# Designing a minibinder against a DUF952 protein

The target is a DUF952 domain-containing protein from Gammaproteobacteria.

Target sequence: MVNLIYKICPASIWNKARTRGIFEGSGIDLIDGYIHFSTAEQVAQTAARHFTGQRDLVLVTADATHLSITWEPARDGDLFPHLYDTLPMTAIIRVIDIPVDDNNQHAFPPEIPIYP

Starting binder: EPLTAEEKKKLLLEKRDKLLKKRQKKTEEQVRSITTDLYKFYESIGSDNFSLMRKLVKEIRKKYLQ

The predicted pose of the binder on its target:
């Protein structure tokens, strides 16, 4: 059974991480000292709250099975997966572009539930 | 009617927990202000040494939040 977690990231930052062989975080990850992830159910809300109006983003899907994930509450009390370490490329399942649709909203693959 | 000893203990523990949570939240906000300024400086000099930035933030957080 694969335990999937998701990261929204600027494509340029991800491409640098791919070249280096590890992802050390982007933006607020560097400020907070851990990489913020989302579950599939959390991705759309994360995009709406933190990435609205941003283009050239990728959705990184990672296998959490061998990652030391700490589940910590956000301001709403919901638990989010955090990684207090670097993300190795060996954990990456896939990376896809996140296009912006005709309503200026991010479009996600089918496994990501759409928020009303 | 006066509170029982058990009720007084419960109220004191609840007050303690609220005060500790308030102080922890304030300290977290102050640390985040520091690490935000560090990140802005990191970006302003064009650094791409993410490993050093991550280590410095980890050290700051350990010192003030643990």

All structures here are predicted, and every outcome is computed from them rather than measured.

## 1. Positions 39, 48 and 61

The first mutant changes the binder's Y to R at position 39, D to T at 48 and R to L at 61. Y39, on helix 2, rests against target L30 and I31. The loop backbone at D48 hydrogen-bonds to target R20, and R61, on helix 3, to the backbone of target D32.

The mutant ranks far worse than the start and has no reliable predicted placement. Putting charge against nonpolar side chains may contribute.

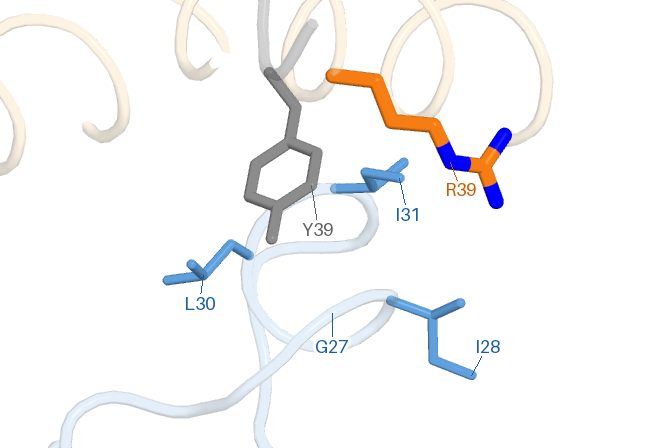
Y to R at position 39, overlaid on the earlier pose near target L30 and I31, with the old side chain gray, the new one orange and target residues blue. In every panel, a dashed line is a polar contact in that particular model; a bond that most other predictions lack is treated as absent in the text.

## 2. Positions 43 and 48

Next come E to K at position 43, a helix 2 site without steady target contact, and D to S at 48, whose backbone bonds to target R20.

This pair comes out behind in the prediction, with an uncertain pose. Both changes make the binder more positive, which may be unwelcome near a target arginine.

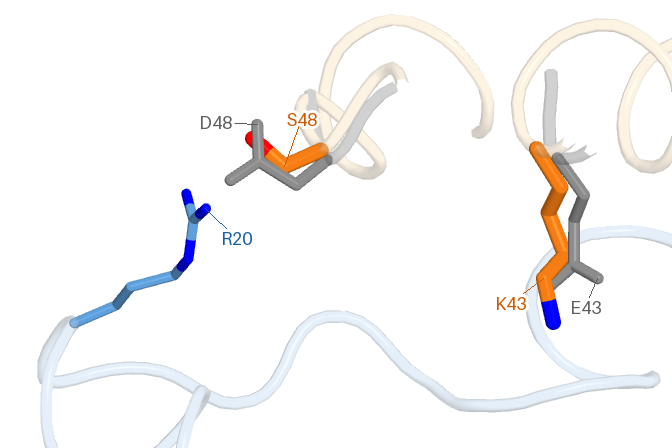
D to S at 48 and E to K at 43, overlaid on the earlier pose with target R20.

## 3. Positions 32 and 48

R to S at position 32 replaces the helix 2 residue that forms a salt bridge with target D32. D to W at 48 alters the loop beside target R20.

Predicted binding is far weaker, and the placement is unreliable. Serine cannot keep the charge pair, though the bulky tryptophan could also be responsible.

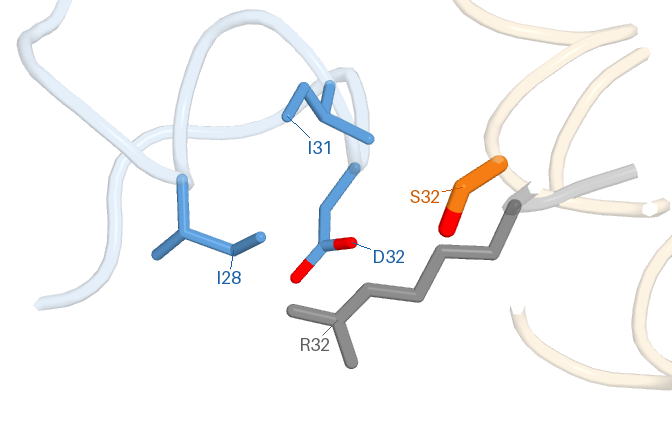
R to S at 32, with target I28, I31 and D32.

## 4. Positions 35, 59 and 63

The changes are T to V at position 35, E to A at 59 and K to E at 63. T35, on helix 2, touches target I31 and hydrogen-bonds to its backbone. The other two, on helix 3, make no lasting contact.

The mutant ranks worse, without a dependable pose. Valine has threonine's shape but lacks its hydroxyl, so a lost hydrogen bond is a plausible cause.

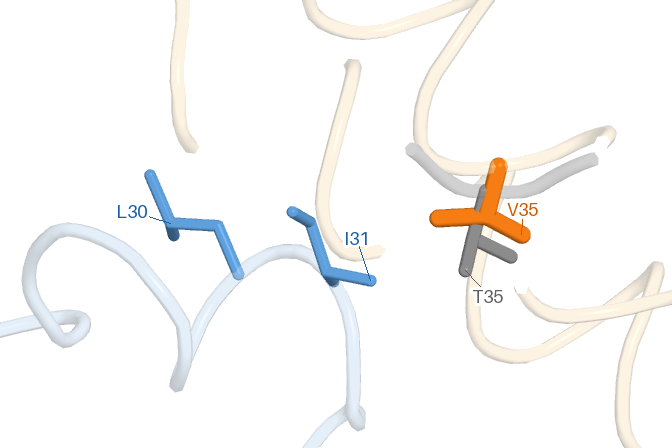
T to V at 35, with target L30 and I31.

## 5. Position 50

A single change, F to V at position 50, shrinks a helix 3 side chain that lies against target L30.

The mutant is predicted to bind more tightly and becomes the current lead. V50 touches target E24 as well as L30. Binder S51 gains a hydrogen bond to target E24, binder R32 meets target I31, and binder R54 moves its salt bridge from target E24 to D85. The smaller side chain probably lets its neighbours settle closer.

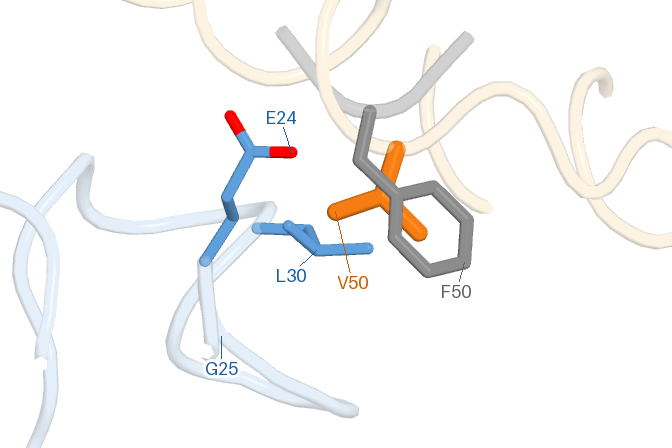
F to V at 50, with target E24, G25 and L30.

## 6. Positions 32 and 54

With V50 carried forward, R to Y at position 32 and R to M at 54 replace the arginines paired with target D32 and D85, respectively.

The result falls far behind the current lead in the prediction and cannot be placed with confidence. Neither neutral replacement can form a salt bridge, which likely matters beside these acidic residues.

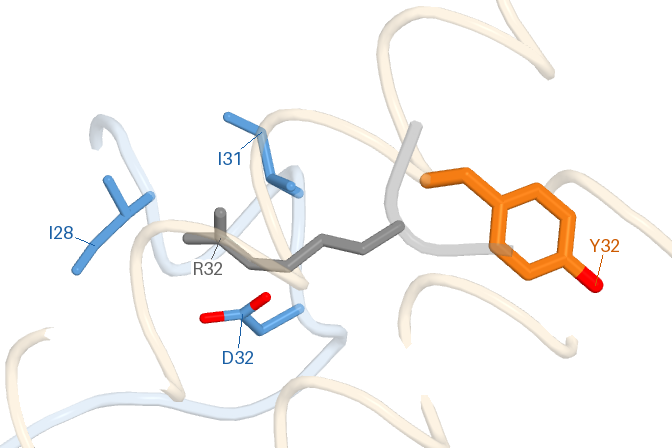
R to Y at 32, overlaid on the earlier pose near target I31 and D32.

## 7. Positions 35 and 57

T to I at position 35 removes the hydroxyl bonded to target I31. V to F at 57 enlarges a helix 3 residue that only grazes target L30 through G33.

The mutant ranks about level, and the current lead stays. I35 still touches target I31, F57 meets target L30, and binder R61 gains a bond to the target I31 backbone. New contacts may offset the missing hydroxyl.

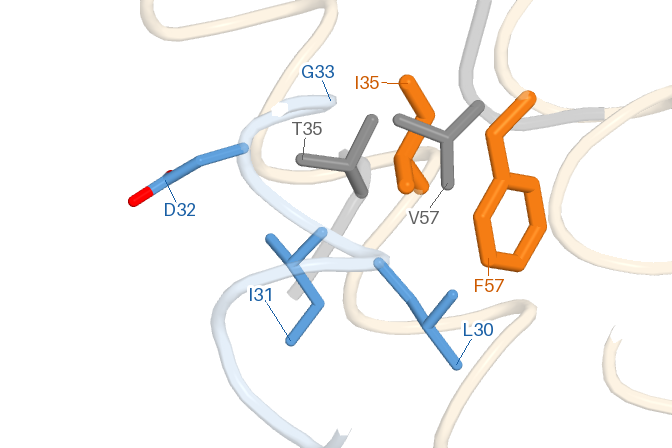
V to F at 57 and T to I at 35, with target L30 through G33.

## 8. Positions 35 and 54

Here the changes are T to D at position 35, which contacts target I31, and R to E at 54, which pairs with target D85.

By the score this mutant is far inferior, and its pose is unresolved. E54 may repel the acidic surface, while D35 would bring charge against a nonpolar side chain.

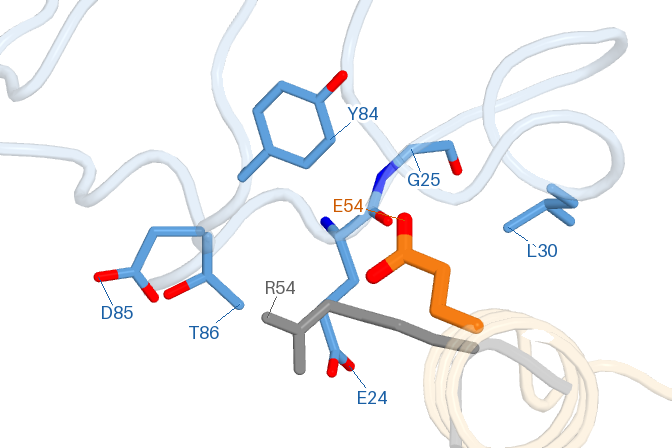
R to E at 54, overlaid on the earlier pose near target E24, Y84, D85 and T86.

## 9. Positions 39, 54 and 57

This mutant combines Y to L at position 39, R to H at 54 and V to E at 57. Y39 covers target G27, L30 and I31, R54 pairs with target D85, and V57 skims target L30 through G33.

It ranks far worse, leaving no trustworthy contacts to inspect. Reduced packing, a lost salt bridge and an acid near target D32 could each contribute.

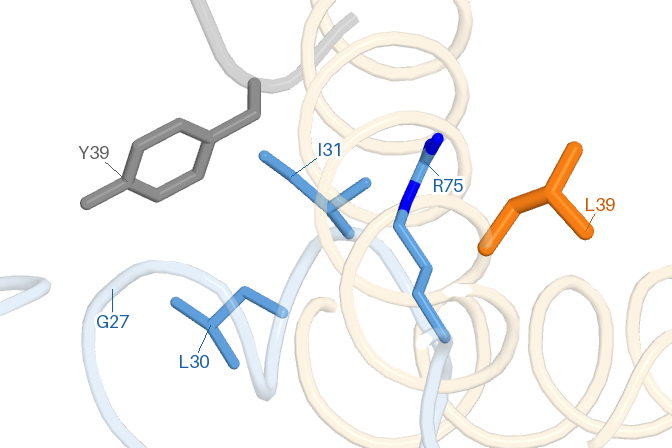
Y to L at 39, overlaid on the earlier pose near target G27, L30 and I31.

## 10. Positions 35, 51 and 61

T to Y at position 35 accompanies S to N at 51 and R to Y at 61. T35 and S51 hydrogen-bond to target I31 and E24, respectively, while R61 lightly brushes target D32.

Binding is predicted to be much weaker, with no settled placement. Larger side chains may not fit where the two small hydroxyl residues sit.

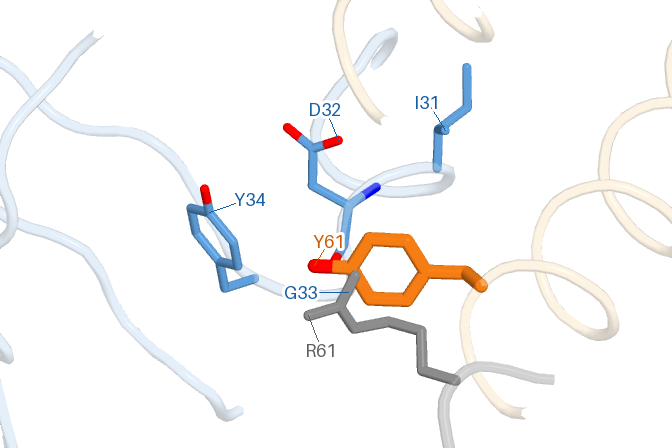
R to Y at 61, with target I31 through Y34.

## 11. Positions 25, 34 and 48

The changes are K to P at position 25, in a loop, I to V at 34, on helix 2, and D to Q at 48. Only D48 has a steady target contact, now a salt bridge with target K16.

The mutant comes out far ahead in the prediction, and all three changes enter the current lead. Q48 scarcely reaches target K16, while P25 and V34 stay off the interface. Binder K58 and R61 gain bonds to the backbones of target Y84 and D32, and binder R54 loses its salt bridge. Proline may stiffen the loop, but no change is tested alone.

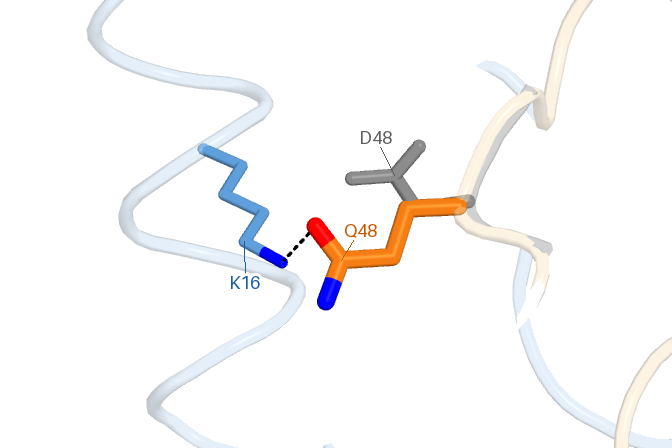
D to Q at 48, with target K16.

## 12. Positions 50, 53 and 61

Helix 3 receives V to M at position 50, M to V at 53 and R to A at 61. V50 and M53 both contact target L30, and R61 bonds to the target D32 backbone.

This combination ranks far worse and yields no reliable pose. The swap may spoil the fit around target L30, and alanine cannot supply arginine's hydrogen bond.

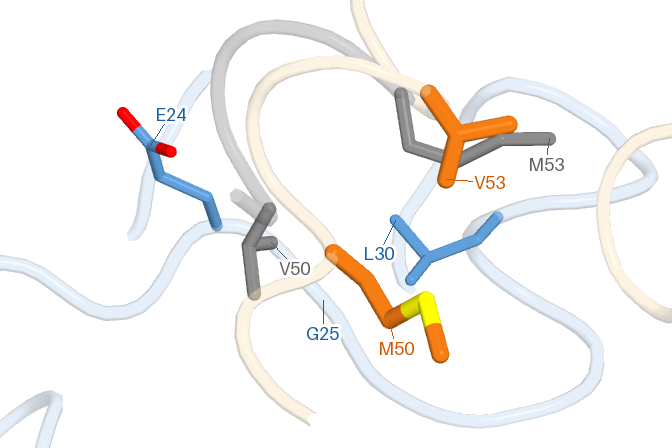
V to M at 50 and M to V at 53, overlaid on the earlier pose near target E24 and L30.

## 13. Positions 35, 36 and 39

Helix 2 receives T to L at position 35, T to E at 36 and Y to L at 39. All three original residues touch target I31.

The mutant is inferior by the score. Both leucines contact the target, but E36 hardly does. Hydrogen bonds from binder positions 35, 51, 58 and 61 disappear, and new contacts elsewhere apparently fail to compensate.

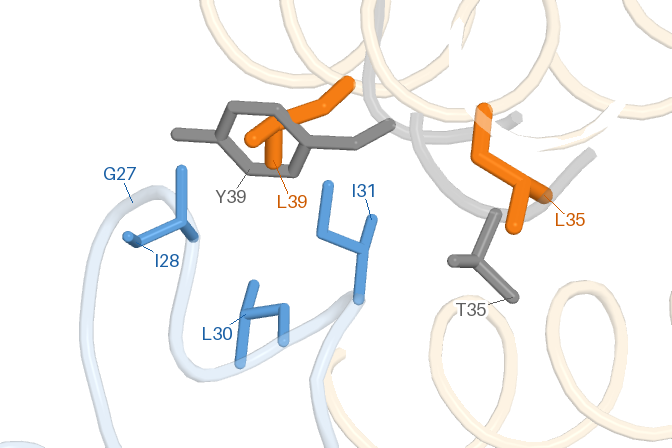
Y to L at 39 and T to L at 35, with target G27, I28, L30 and I31.

## 14. Positions 35, 39 and 58

T to F at position 35 and Y to N at 39 alter residues lying against target I31. K to R at 58, on helix 3, replaces the lysine bonded to the target Y84 backbone.

The prediction puts this mutant far behind, with its placement in doubt. Phenylalanine lacks the hydroxyl, and asparagine probably covers the nonpolar patch poorly.

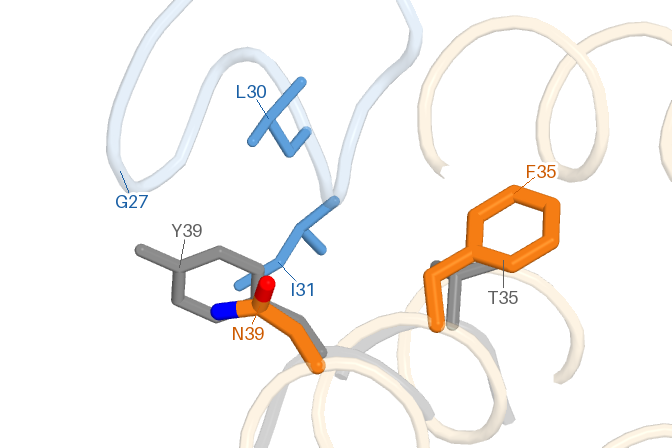
Y to N at 39 and T to F at 35, overlaid on the earlier pose near target L30 and I31.

## 15. Positions 48 and 58

Now Q to T at position 48 joins K to R at 58. Q48 grazes target K16, and K58 bonds to target Y84.

The mutant ranks far worse. T48 keeps the same faint contact, whereas R58 has no steady partner. Arginine's broader tip may not suit this backbone site despite its matching charge, although threonine could also disturb the loop.

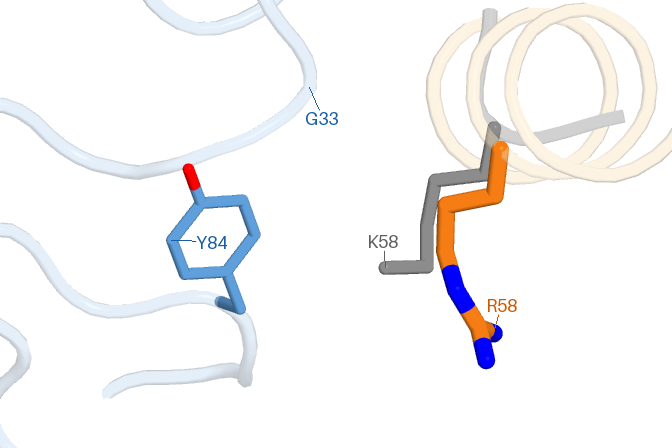
K to R at 58, with target G33 and Y84.

## 16. Positions 39, 48 and 61

The changes are Y to L at position 39, Q to E at 48 and R to Y at 61. The old residues respectively cover target L30 and I31, brush target K16 and bond to target D32.

Much weaker binding is predicted, with no dependable pose. Losing the ring at 39 or the arginine's hydrogen bond could explain it.

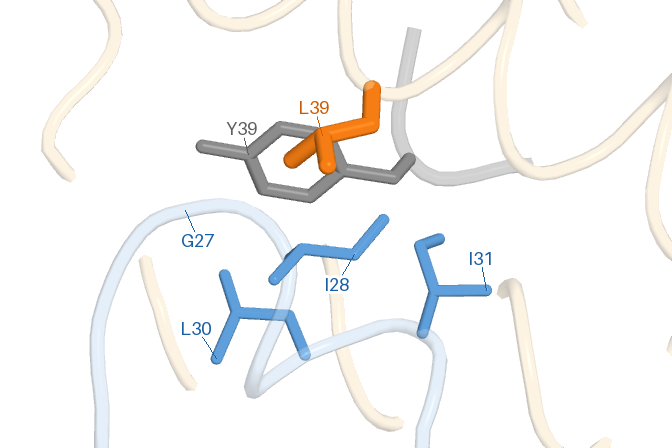
Y to L at 39, with target G27, I28, L30 and I31.

## 17. Positions 35, 39 and 48

T to S at position 35 and Y to F at 39 trim two residues touching target I31. Q to D at 48 changes the loop near target K16.

The mutant is far inferior by the score. S35 keeps its packing but loses the backbone hydrogen bond, F39 retains tyrosine's contacts, and D48 forms a salt bridge with target K16. Threonine's methyl may orient its hydroxyl, but the contacts do not fully explain so large a drop.

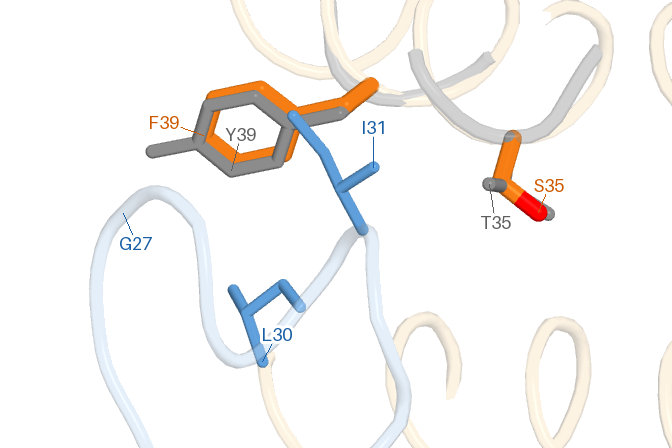
Y to F at 39 and T to S at 35, with target G27, L30 and I31.

## 18. Positions 22 and 48

K to E at position 22 alters a helix 1 site without steady target contact. Q to D at 48 again replaces the glutamine grazing target K16.

This mutant ranks better and becomes the current lead. The D48 backbone bonds to target R20, binder V57 settles against target L30 and I31, and binder K58 adds a bond to the target G33 backbone. E22 stays off the interface, so any effect is probably indirect. The result suggests that D48 alone does not explain mutant 17.

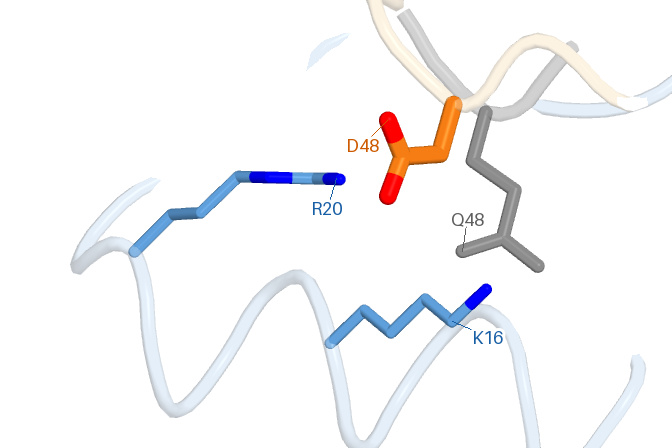
Q to D at 48, with target K16 and R20.

## What this target wants from a binder

The best design overall is mutant 18, which ranks far better than the start. It carries K to E at position 22, K to P at 25, I to V at 34 and F to V at 50.

Final binder: EPLTAEEKKKLLLEKRDKLLKERQPKTEEQVRSVTTDLYKFYESIGSDNVSLMRKLVKEIRKKYLQ

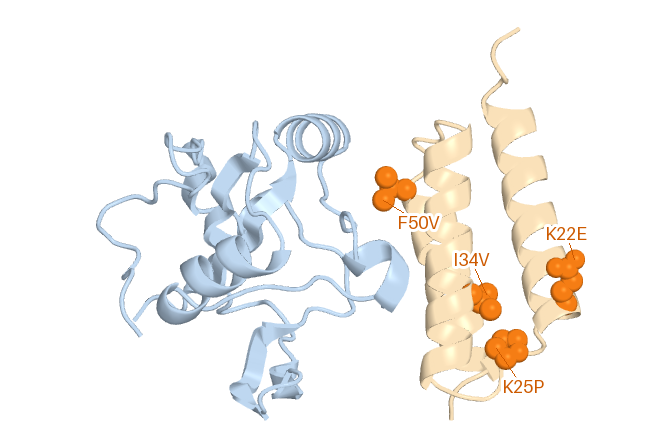
The final complex, with the target pale blue, the binder pale orange and side chains that differ from the start as orange spheres.

The predictions favor close packing around target L30 and I31, supplied by binder T35, T36, Y39, V50, M53 and V57. Valine's advantage over phenylalanine at 50 is the only preference tested alone, so the others are inferences.

Around this patch, they favor polar side chains that reach specific partners. Binder T35 bonds to the backbone of target I31, and binder S51 to target E24. Binder R32 and R61 engage target D32, while binder R54 and K58 reach the backbone of target Y84. The binder loop accepts D or Q at 48.

The predictions disfavor combinations that remove these basic residues, replace Y39, or put charge against the nonpolar patch. Replacing T35 keeps pace only when isoleucine comes with F57. Even conservative changes deserve caution where a hydrogen bond to the target backbone is at stake.